User: What surface does this nanobody cover on its target, a nucleotidyltransferase domain from Coriobacteriia?

Target: MNHLRLIDILDSNLELFSQFDHVYLFGSALSASGLSAGSDIDLLLLYSKYSDQLVSGCEQISQKLGNETGRVVDLTVLGIDEERHVGFLDRISPHYRKIK

Starting nanobody: QVKLEESGGGSVQTGGSLRLTCAASGRTSSSYSMGWFRQAPGKEREFVSGIFSPRISPGYADSVKGRFTISRDNAKNTVDLQMNSLKPEDTAIYYCAASSFKLFPFRESTAQYWGQGTQVTVSS

Backbone model:
């Protein structure tokens, strides 16, 4: 699967991310060769306020996108303040794409 | 399904060391976050340490920073907790926990799988 098709799938499913303020695609999905067999889809999900509903939201994202892509969806979930503290985006820059 | 089994608990004197191992079976992926919680008698279960992603440094409770080190062995599908400079206050049942999401910080409410626990006793 090339990354353009993956981005189209993600853009068609934006409602899955309604509980998250920002969503980023990163990792091997953005390589020029696209996703190799067995590669995970790597997403970073940022939230402003924690709630237990985030867990069910992650389950829905993994299930729906896993079914549509046939791949494991690897979710990293951080509060906005926590991401600022750990510097996740800085460490993967510039190799990410904002989806939401 | 993920099944978790803890080992390495036991009794040690103050200042001693123990190494706990959590073996995960069922899934062999490194995509799971894993960690340790502990529960002392009469207290609520508390977070000890968690390992999430190569891109995020392991987390530690303030009470164990500098004394405990968490590590992962993907070949064995295990997570270890090296506990040094043990104190009587570290006496507890230690539980391994896992989640298929890398939700940080690791919380008891977000853990999907739990081990049965292993007793650590630190005598003076």
């Amino acid at each position: 699967m090339n990354h353009l098709r993956l981005i189209d799938i993600l853009d068609s499913n934006l409602e899955l991310f309604s509980q998250f303020d920002h969503v980023y695609l990163f990792g091997s999905a953005l390589s020029a060769s696209g996703l190799s067999a067995g590669s995970d889809i790597d997403l970073l999900l940022l939230y402003s306020k924690y709630s237990d509903q985030l867990v069910s939201g992650c389950e829905q994202i993994s299930q729906k996108l896993g079914n549509e892509t046939g791949r494991v969806v690897d979710l990293t979930v951080l509060g906005i303040d926590e991401e600022r503290h750990v510097g996740f985006l800085d460490r993967i820059s510039p190799h990410y794409r904002k989806i939401k | 399904q993920v099944k978790l089994e803890e080992s390495g608990g036991g009794s040690v004197q103050t200042g001693g060391s123990l190494r706990l191992t959590c073996a995960a079976s069922g899934r062999t992926s490194s995509s799971y976050s894993m960690g340790w919680f502990r529960q002392a008698p009469g207290k609520e279960r508390e977070f000890v340490s968690g390992i999430f992603s190569p891109r995020i440094s392991p987390g530690y409770a303030d009470s164990v920073k500098g004394r405990f080190t968490i590590s992962r062995d993907n070949a064995k599908n295990t997570v270890d907790l090296q506990m040094n400079s043990l104190k009587p206050e570290d006496t507890a049942i230690y539980y391994c926990a896992a989640s298929s999401f890398k939700l940080f910080p690791f919380r008891e409410s977000t853990a999907q799988y739990w081990g049965q626990g292993t007793q650590v006793t630190v005598s003076s």

Advisor: It covers an exposed strand edge and the flanking helices. In the binder's CDR3, K102 and F104 form backbone hydrogen bonds along the target strand at L75 and V77, and K102 makes a salt bridge with target D74. CDR2 rests against a hydrophobic patch around target F88. Numbering runs sequentially along each chain, without an antibody scheme. Every structure and outcome here is a computed prediction, not a laboratory measurement.

User: With the starting nanobody as the baseline, what's L103N+S109I predicted to do to binding?

Advisor: Likely diminish it, so the baseline stands. Binder L103 lies against target Y50 and V77, and binder S109 hydrogen-bonds to that same tyrosine. The mutant cannot be placed reliably, so its contacts are unknown. A polar amide may suit the leucine's greasy surroundings poorly, and isoleucine lacks serine's hydroxyl, but either edit could be responsible.

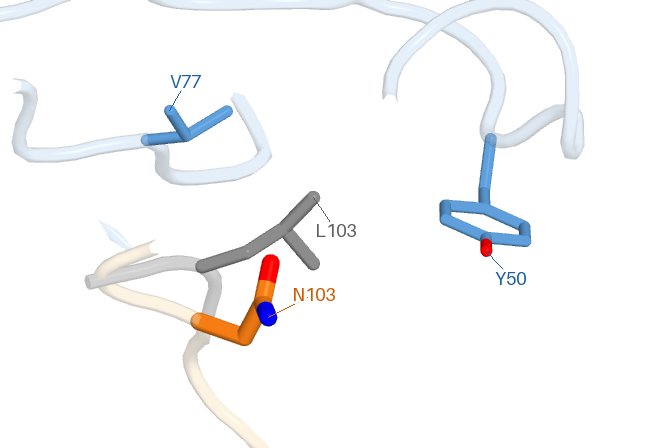
L103N, overlaid on the earlier design's pose near target Y50 and V77, with the old side chain gray, the new one orange and target residues blue. The close-ups each come from a single predicted structure, whose polar contacts are dashed; the discussion ignores those that don't recur across predictions.

User: What's the verdict on R55Y+P105H?

Advisor: Neutral. Predicted binding is about the same, and neither edit is kept. In CDR2, tyrosine reproduces arginine's contacts with target F26, F88 and I92, along with the backbone hydrogen bond to R91. In CDR3, histidine hydrogen-bonds to target E82, which proline only grazes, while binder L103 loses touch with target Y50. The gain and loss may cancel.

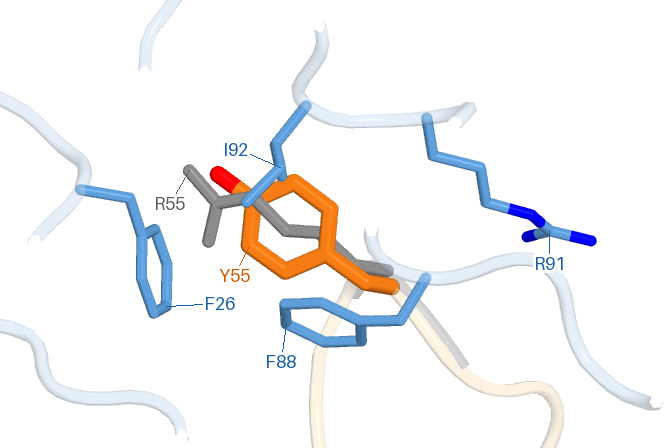
R55Y beside target F26, F88, R91 and I92.

User: Does the S100R+F104Y mutant show enhanced predicted affinity over the baseline?

Advisor: Yes, predicted affinity is enhanced, and this becomes the baseline. Binder S100 has no stable partner, whereas arginine reaches a target helix, forming a salt bridge with E59 and a hydrogen bond with S62. Tyrosine at 104 keeps phenylalanine's backbone bonds to target Y47 and V77 and its packing against L78 and E82. The new contacts point toward arginine, though the paired edits leave the credit unsettled.

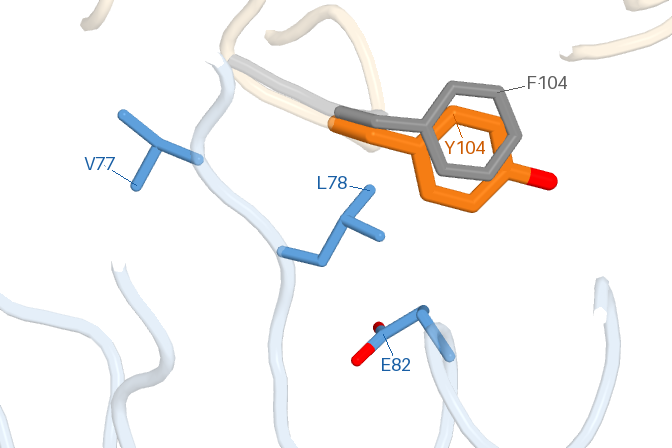
F104Y beside target V77, L78 and E82.

User: Is the F101E mutant worth synthesizing if my goal is tighter predicted binding?

Advisor: No, it is predicted to bind far worse, so F101 stays. This CDR3 ring sits between helix and strand, against target C58, E59 and L75. With glutamate, no dependable bound arrangement emerges. The edit plausibly removes hydrophobic packing while putting a negative charge beside the target's acidic E59.

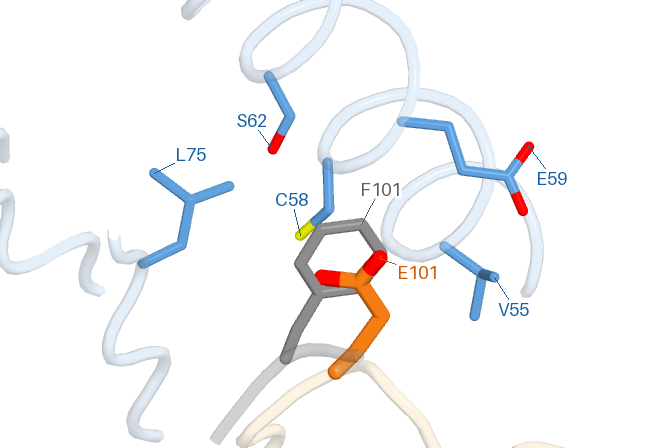
F101E among target V55, C58, E59, S62 and L75.

User: Does R55D+Y104R weaken the predicted interaction between the binder and the target?

Advisor: Yes, the modelled interaction weakens, and the baseline holds. Aspartate at 55 retains target F88 and the backbone bond to R91 but no longer reaches I92. Arginine at 104 keeps the backbone bonds and adds a salt bridge to target E82, yet gives up L78. Binder R100 also loses its bond to target S62. Lost hydrophobic contact may outweigh the new charge pair.

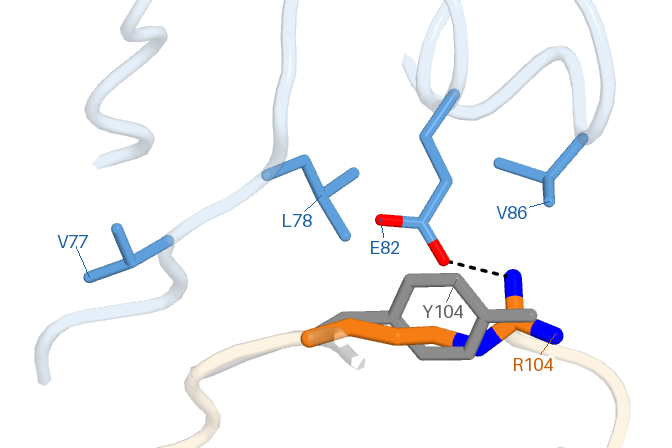
Y104R with target V77, L78, E82 and V86.

User: What's R100H+L103H expected to do to binding?

Advisor: Likely reduce it, so both edits are dropped. The mutant's placement is uncertain, leaving only the old contacts to reason from. Histidine is shorter than arginine and mostly uncharged, so it is probably a poorer partner for target E59 and S62. At binder position 103, it brings a polar ring to where leucine meets target Y50 and V77.

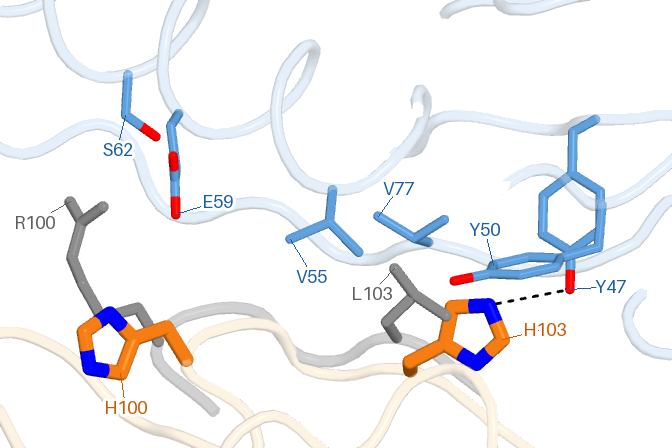
R100H+L103H with target Y47, Y50, V55, E59, S62 and V77.

User: What's the verdict on R55P+R100M?

Advisor: Strongly unfavourable, with much weaker predicted binding. The baseline is unchanged, and the mutant has no trustworthy bound structure. Binder R55 normally touches target F88 and I92 and makes a backbone hydrogen bond with R91. Proline, rigid and lacking an amide hydrogen, could disturb that arrangement. Methionine at 100, meanwhile, cannot replace the salt bridge to target E59.

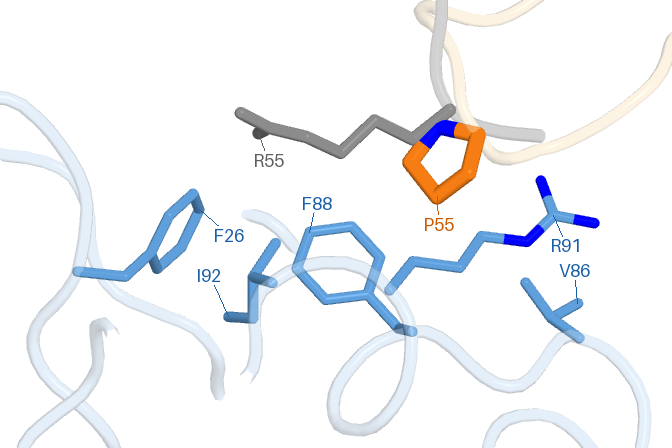
R55P near target F26, V86, F88, R91 and I92.

User: Does L103M show enhanced predicted affinity over the baseline?

Advisor: Yes, computed affinity improves, and M103 joins the baseline. Leucine touches target Y50 and V77. Methionine keeps V77 and exchanges Y50 for L54 and V55 on the target helix. This lone edit earns the credit, probably because a longer, flexible hydrophobic chain fits better between helix and strand.

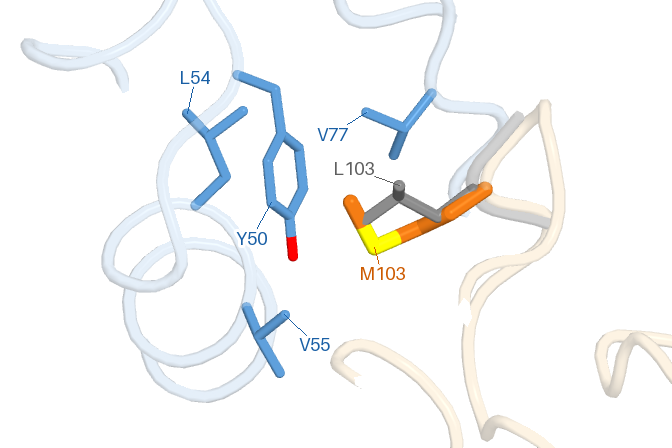
L103M among target Y50, L54, V55 and V77.

User: Is Y104N worth synthesizing, judging by its predicted binding?

Advisor: No, it is expected to bind worse, and tyrosine is retained. Asparagine preserves the backbone pairing with target V77 and hydrogen-bonds to E82, but loses L78. Hydrogen bonds from binder S109 to target Y50 and binder Q112 to target E59 also disappear. A small polar side chain seems unable to make up for the missing packing.

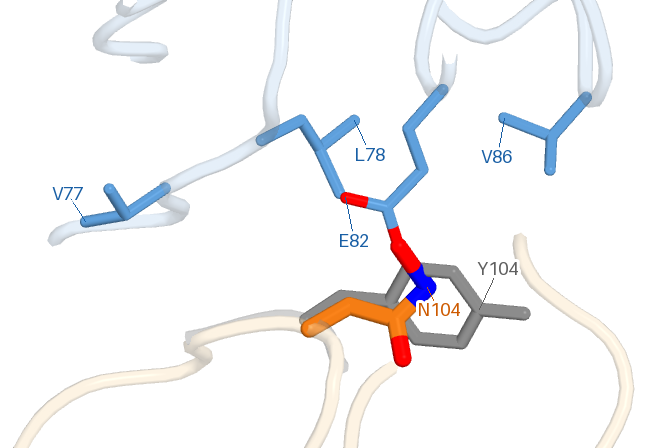
Y104N beside target V77, L78, E82 and V86.

User: Does I56W+Y104I weaken the modelled interaction?

Advisor: Yes, it is predicted to weaken greatly, so neither edit carries forward. Tryptophan extends binder position 56 from target F88 onto L78 and V86. Isoleucine at 104 holds target V77 and L78 but loses E82. Elsewhere, binder R55 leaves target I92, and binder M103 leaves target V55. The bulky ring might displace its neighbours, or the branched isoleucine might fit badly, and this mutant cannot separate the two.

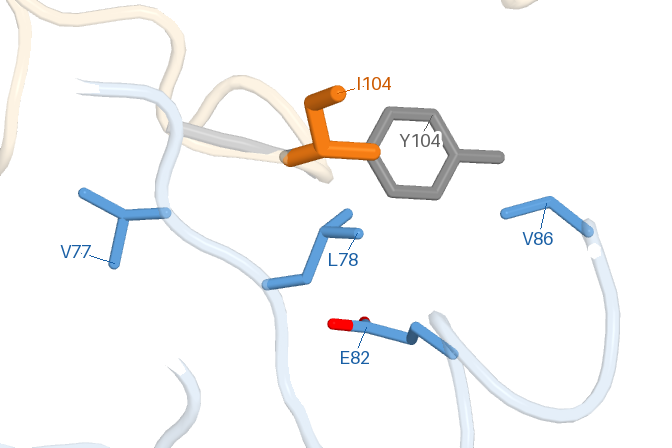
Y104I with target V77, L78, E82 and V86.

User: What's R100P predicted to do to binding?

Advisor: Likely diminish it, so arginine remains. Proline makes no lasting target contact, forfeiting the salt bridge to E59 and hydrogen bond to S62. Binder S109 also loses a bond to target D52. This supports a useful role for arginine, although proline may additionally distort CDR3.

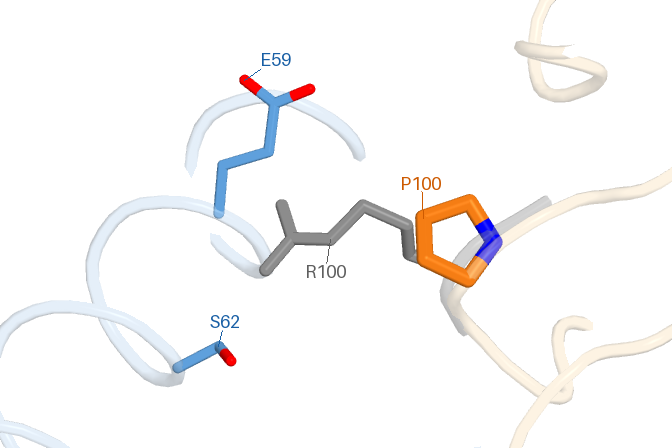
R100P opposite target E59 and S62.

User: What's the verdict on M103F+Y104L?

Advisor: Neutral. Expected binding is essentially unchanged, as is the baseline. Phenylalanine keeps methionine's contacts with target L54, V55 and V77 and adds Y50 and C58, while binder F101 gains target S62. Leucine at 104 retains target V77 and L78 but not E82. The edits may offset each other, or the extra contacts may simply add little.

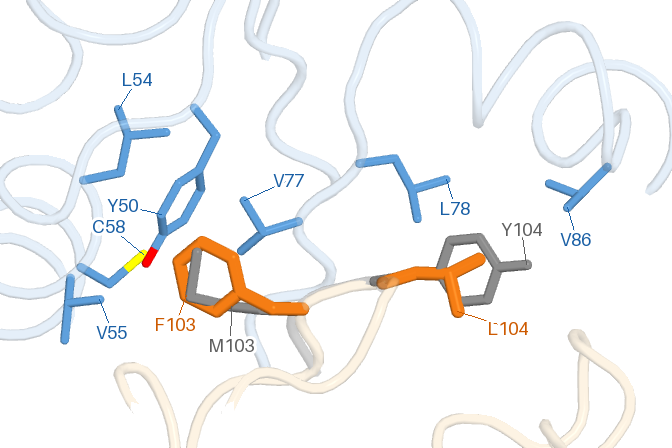
M103F+Y104L with target Y50, L54, V55, C58, V77, L78 and V86.

User: Does the S57P+Y104K mutant show enhanced computed affinity over the baseline?

Advisor: Yes, it is predicted to bind more tightly, and both edits enter the baseline. In CDR2, proline settles against target V86, where serine has no consistent contact. Lysine at 104 keeps target V77, L78 and E82, adding a salt bridge to E82 and regaining the backbone bond to Y47 that the previous baseline lacks. Its hydrocarbon stem and charged tip seem to suit this mixed surface, though either edit could drive the gain. Binder P105 now meets target Y50, while binder T110 leaves it and binder Q112 loses its bond to target E59.

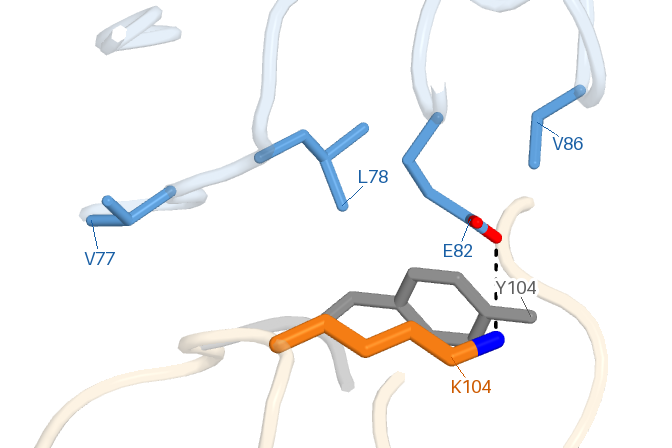
Y104K beside target V77, L78, E82 and V86.

User: Is Q112L worth synthesizing if I want tighter predicted binding?

Advisor: No, its computed binding is far worse, so glutamine stays. Binder Q112, late in CDR3, only brushes target V55 and E59, and leucine finds no steady partner. Binder P105 loses target Y50, and binder S109 loses its bond to target D52. The direct contacts don't explain so large a drop; glutamine may help shape the loop.

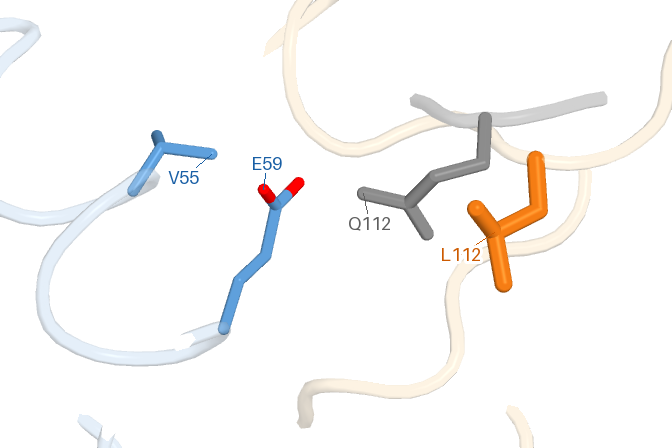
Q112L near target V55 and E59.

User: Does F101L+S109V weaken the predicted interaction?

Advisor: No, the modelled interaction is essentially unaffected, and the baseline is kept. Leucine holds target C58 and L75 and trades E59 for V55. Valine replaces serine's hydrogen bonds to target Y50 and D52 with packing against D52 and V55. Binder R107 gains a salt bridge to target D52 as binder R100 loses its bridge to E59. In this combination, position 101 apparently needs no aromatic ring.

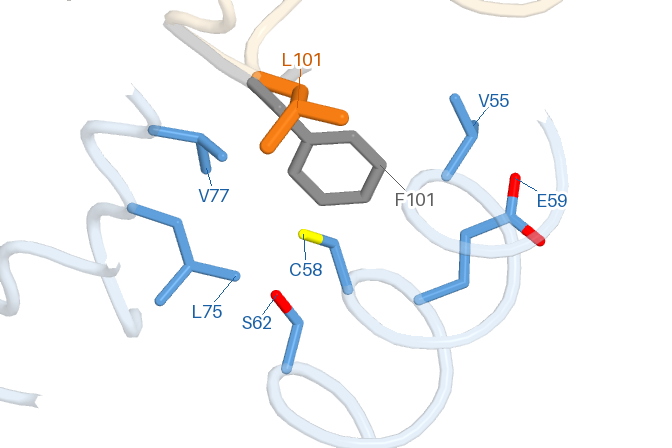
F101L among target V55, C58, E59, S62, L75 and V77.

User: What's K104R+R107Y expected to do to binding?

Advisor: Likely diminish it sharply, so neither is adopted. Arginine at 104 keeps the pairing with target V77 and salt bridge to E82, but loses L78 and the backbone bond to Y47. Tyrosine at 107 touches target Y50 as arginine does. Binder M103 slips off target L54 and V55, and binder P105 off Y50, suggesting a wider CDR3 shift that either edit could cause.

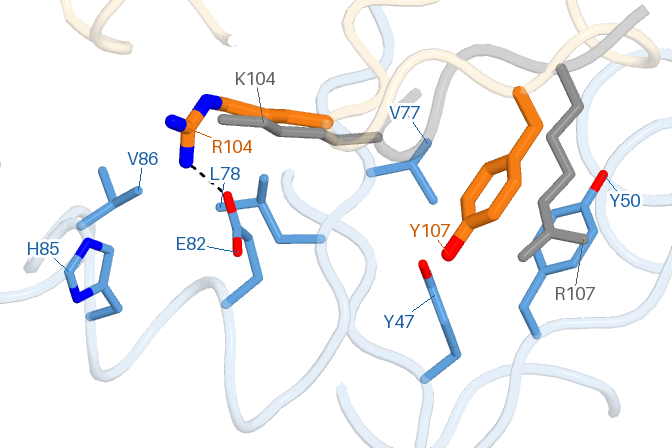
K104R+R107Y with target Y47, Y50, V77, L78, E82, H85 and V86.

User: Which design is best overall?

Advisor: The one carrying S57P+S100R+L103M+F104K, with a confidently modelled interface and far better predicted binding than the start.

Its sequence: QVKLEESGGGSVQTGGSLRLTCAASGRTSSSYSMGWFRQAPGKEREFVSGIFSPRIPPGYADSVKGRFTISRDNAKNTVDLQMNSLKPEDTAIYYCAASRFKMKPFRESTAQYWGQGTQVTVSS

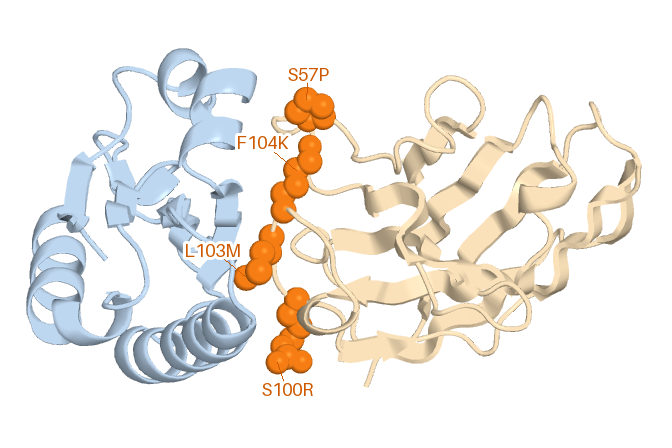
The whole final complex, with the target pale blue, the binder pale orange and side chains that differ from the start as orange spheres.

User: What does this target want from a binder?

Advisor: The predictions favour a CDR3 whose backbone pairs with target L75 and V77 through binder positions 102 and 104, with hydrophobic side chains at 101 and 103. Methionine beats leucine at 103. Positive charges border that core: binder R100 faces target E59, the unvaried K102 faces D74, and K104 faces E82. Position 104 appears to need contact with target L78 too, although that alone is no guarantee. In CDR2, binder R55, I56 and P57 cover the hydrophobic patch of target L78, V86, F88 and I92.

The predictions argue against proline at binder position 100, glutamate at 101, asparagine at 104 and leucine in place of Q112. Less certainly, because they appear only in paired edits, they also disfavour polar residues at 103, arginine at 104, aspartate or proline at 55, and tryptophan at 56 combined with isoleucine at 104. New salt bridges look most useful when the neighbouring hydrophobic packing survives.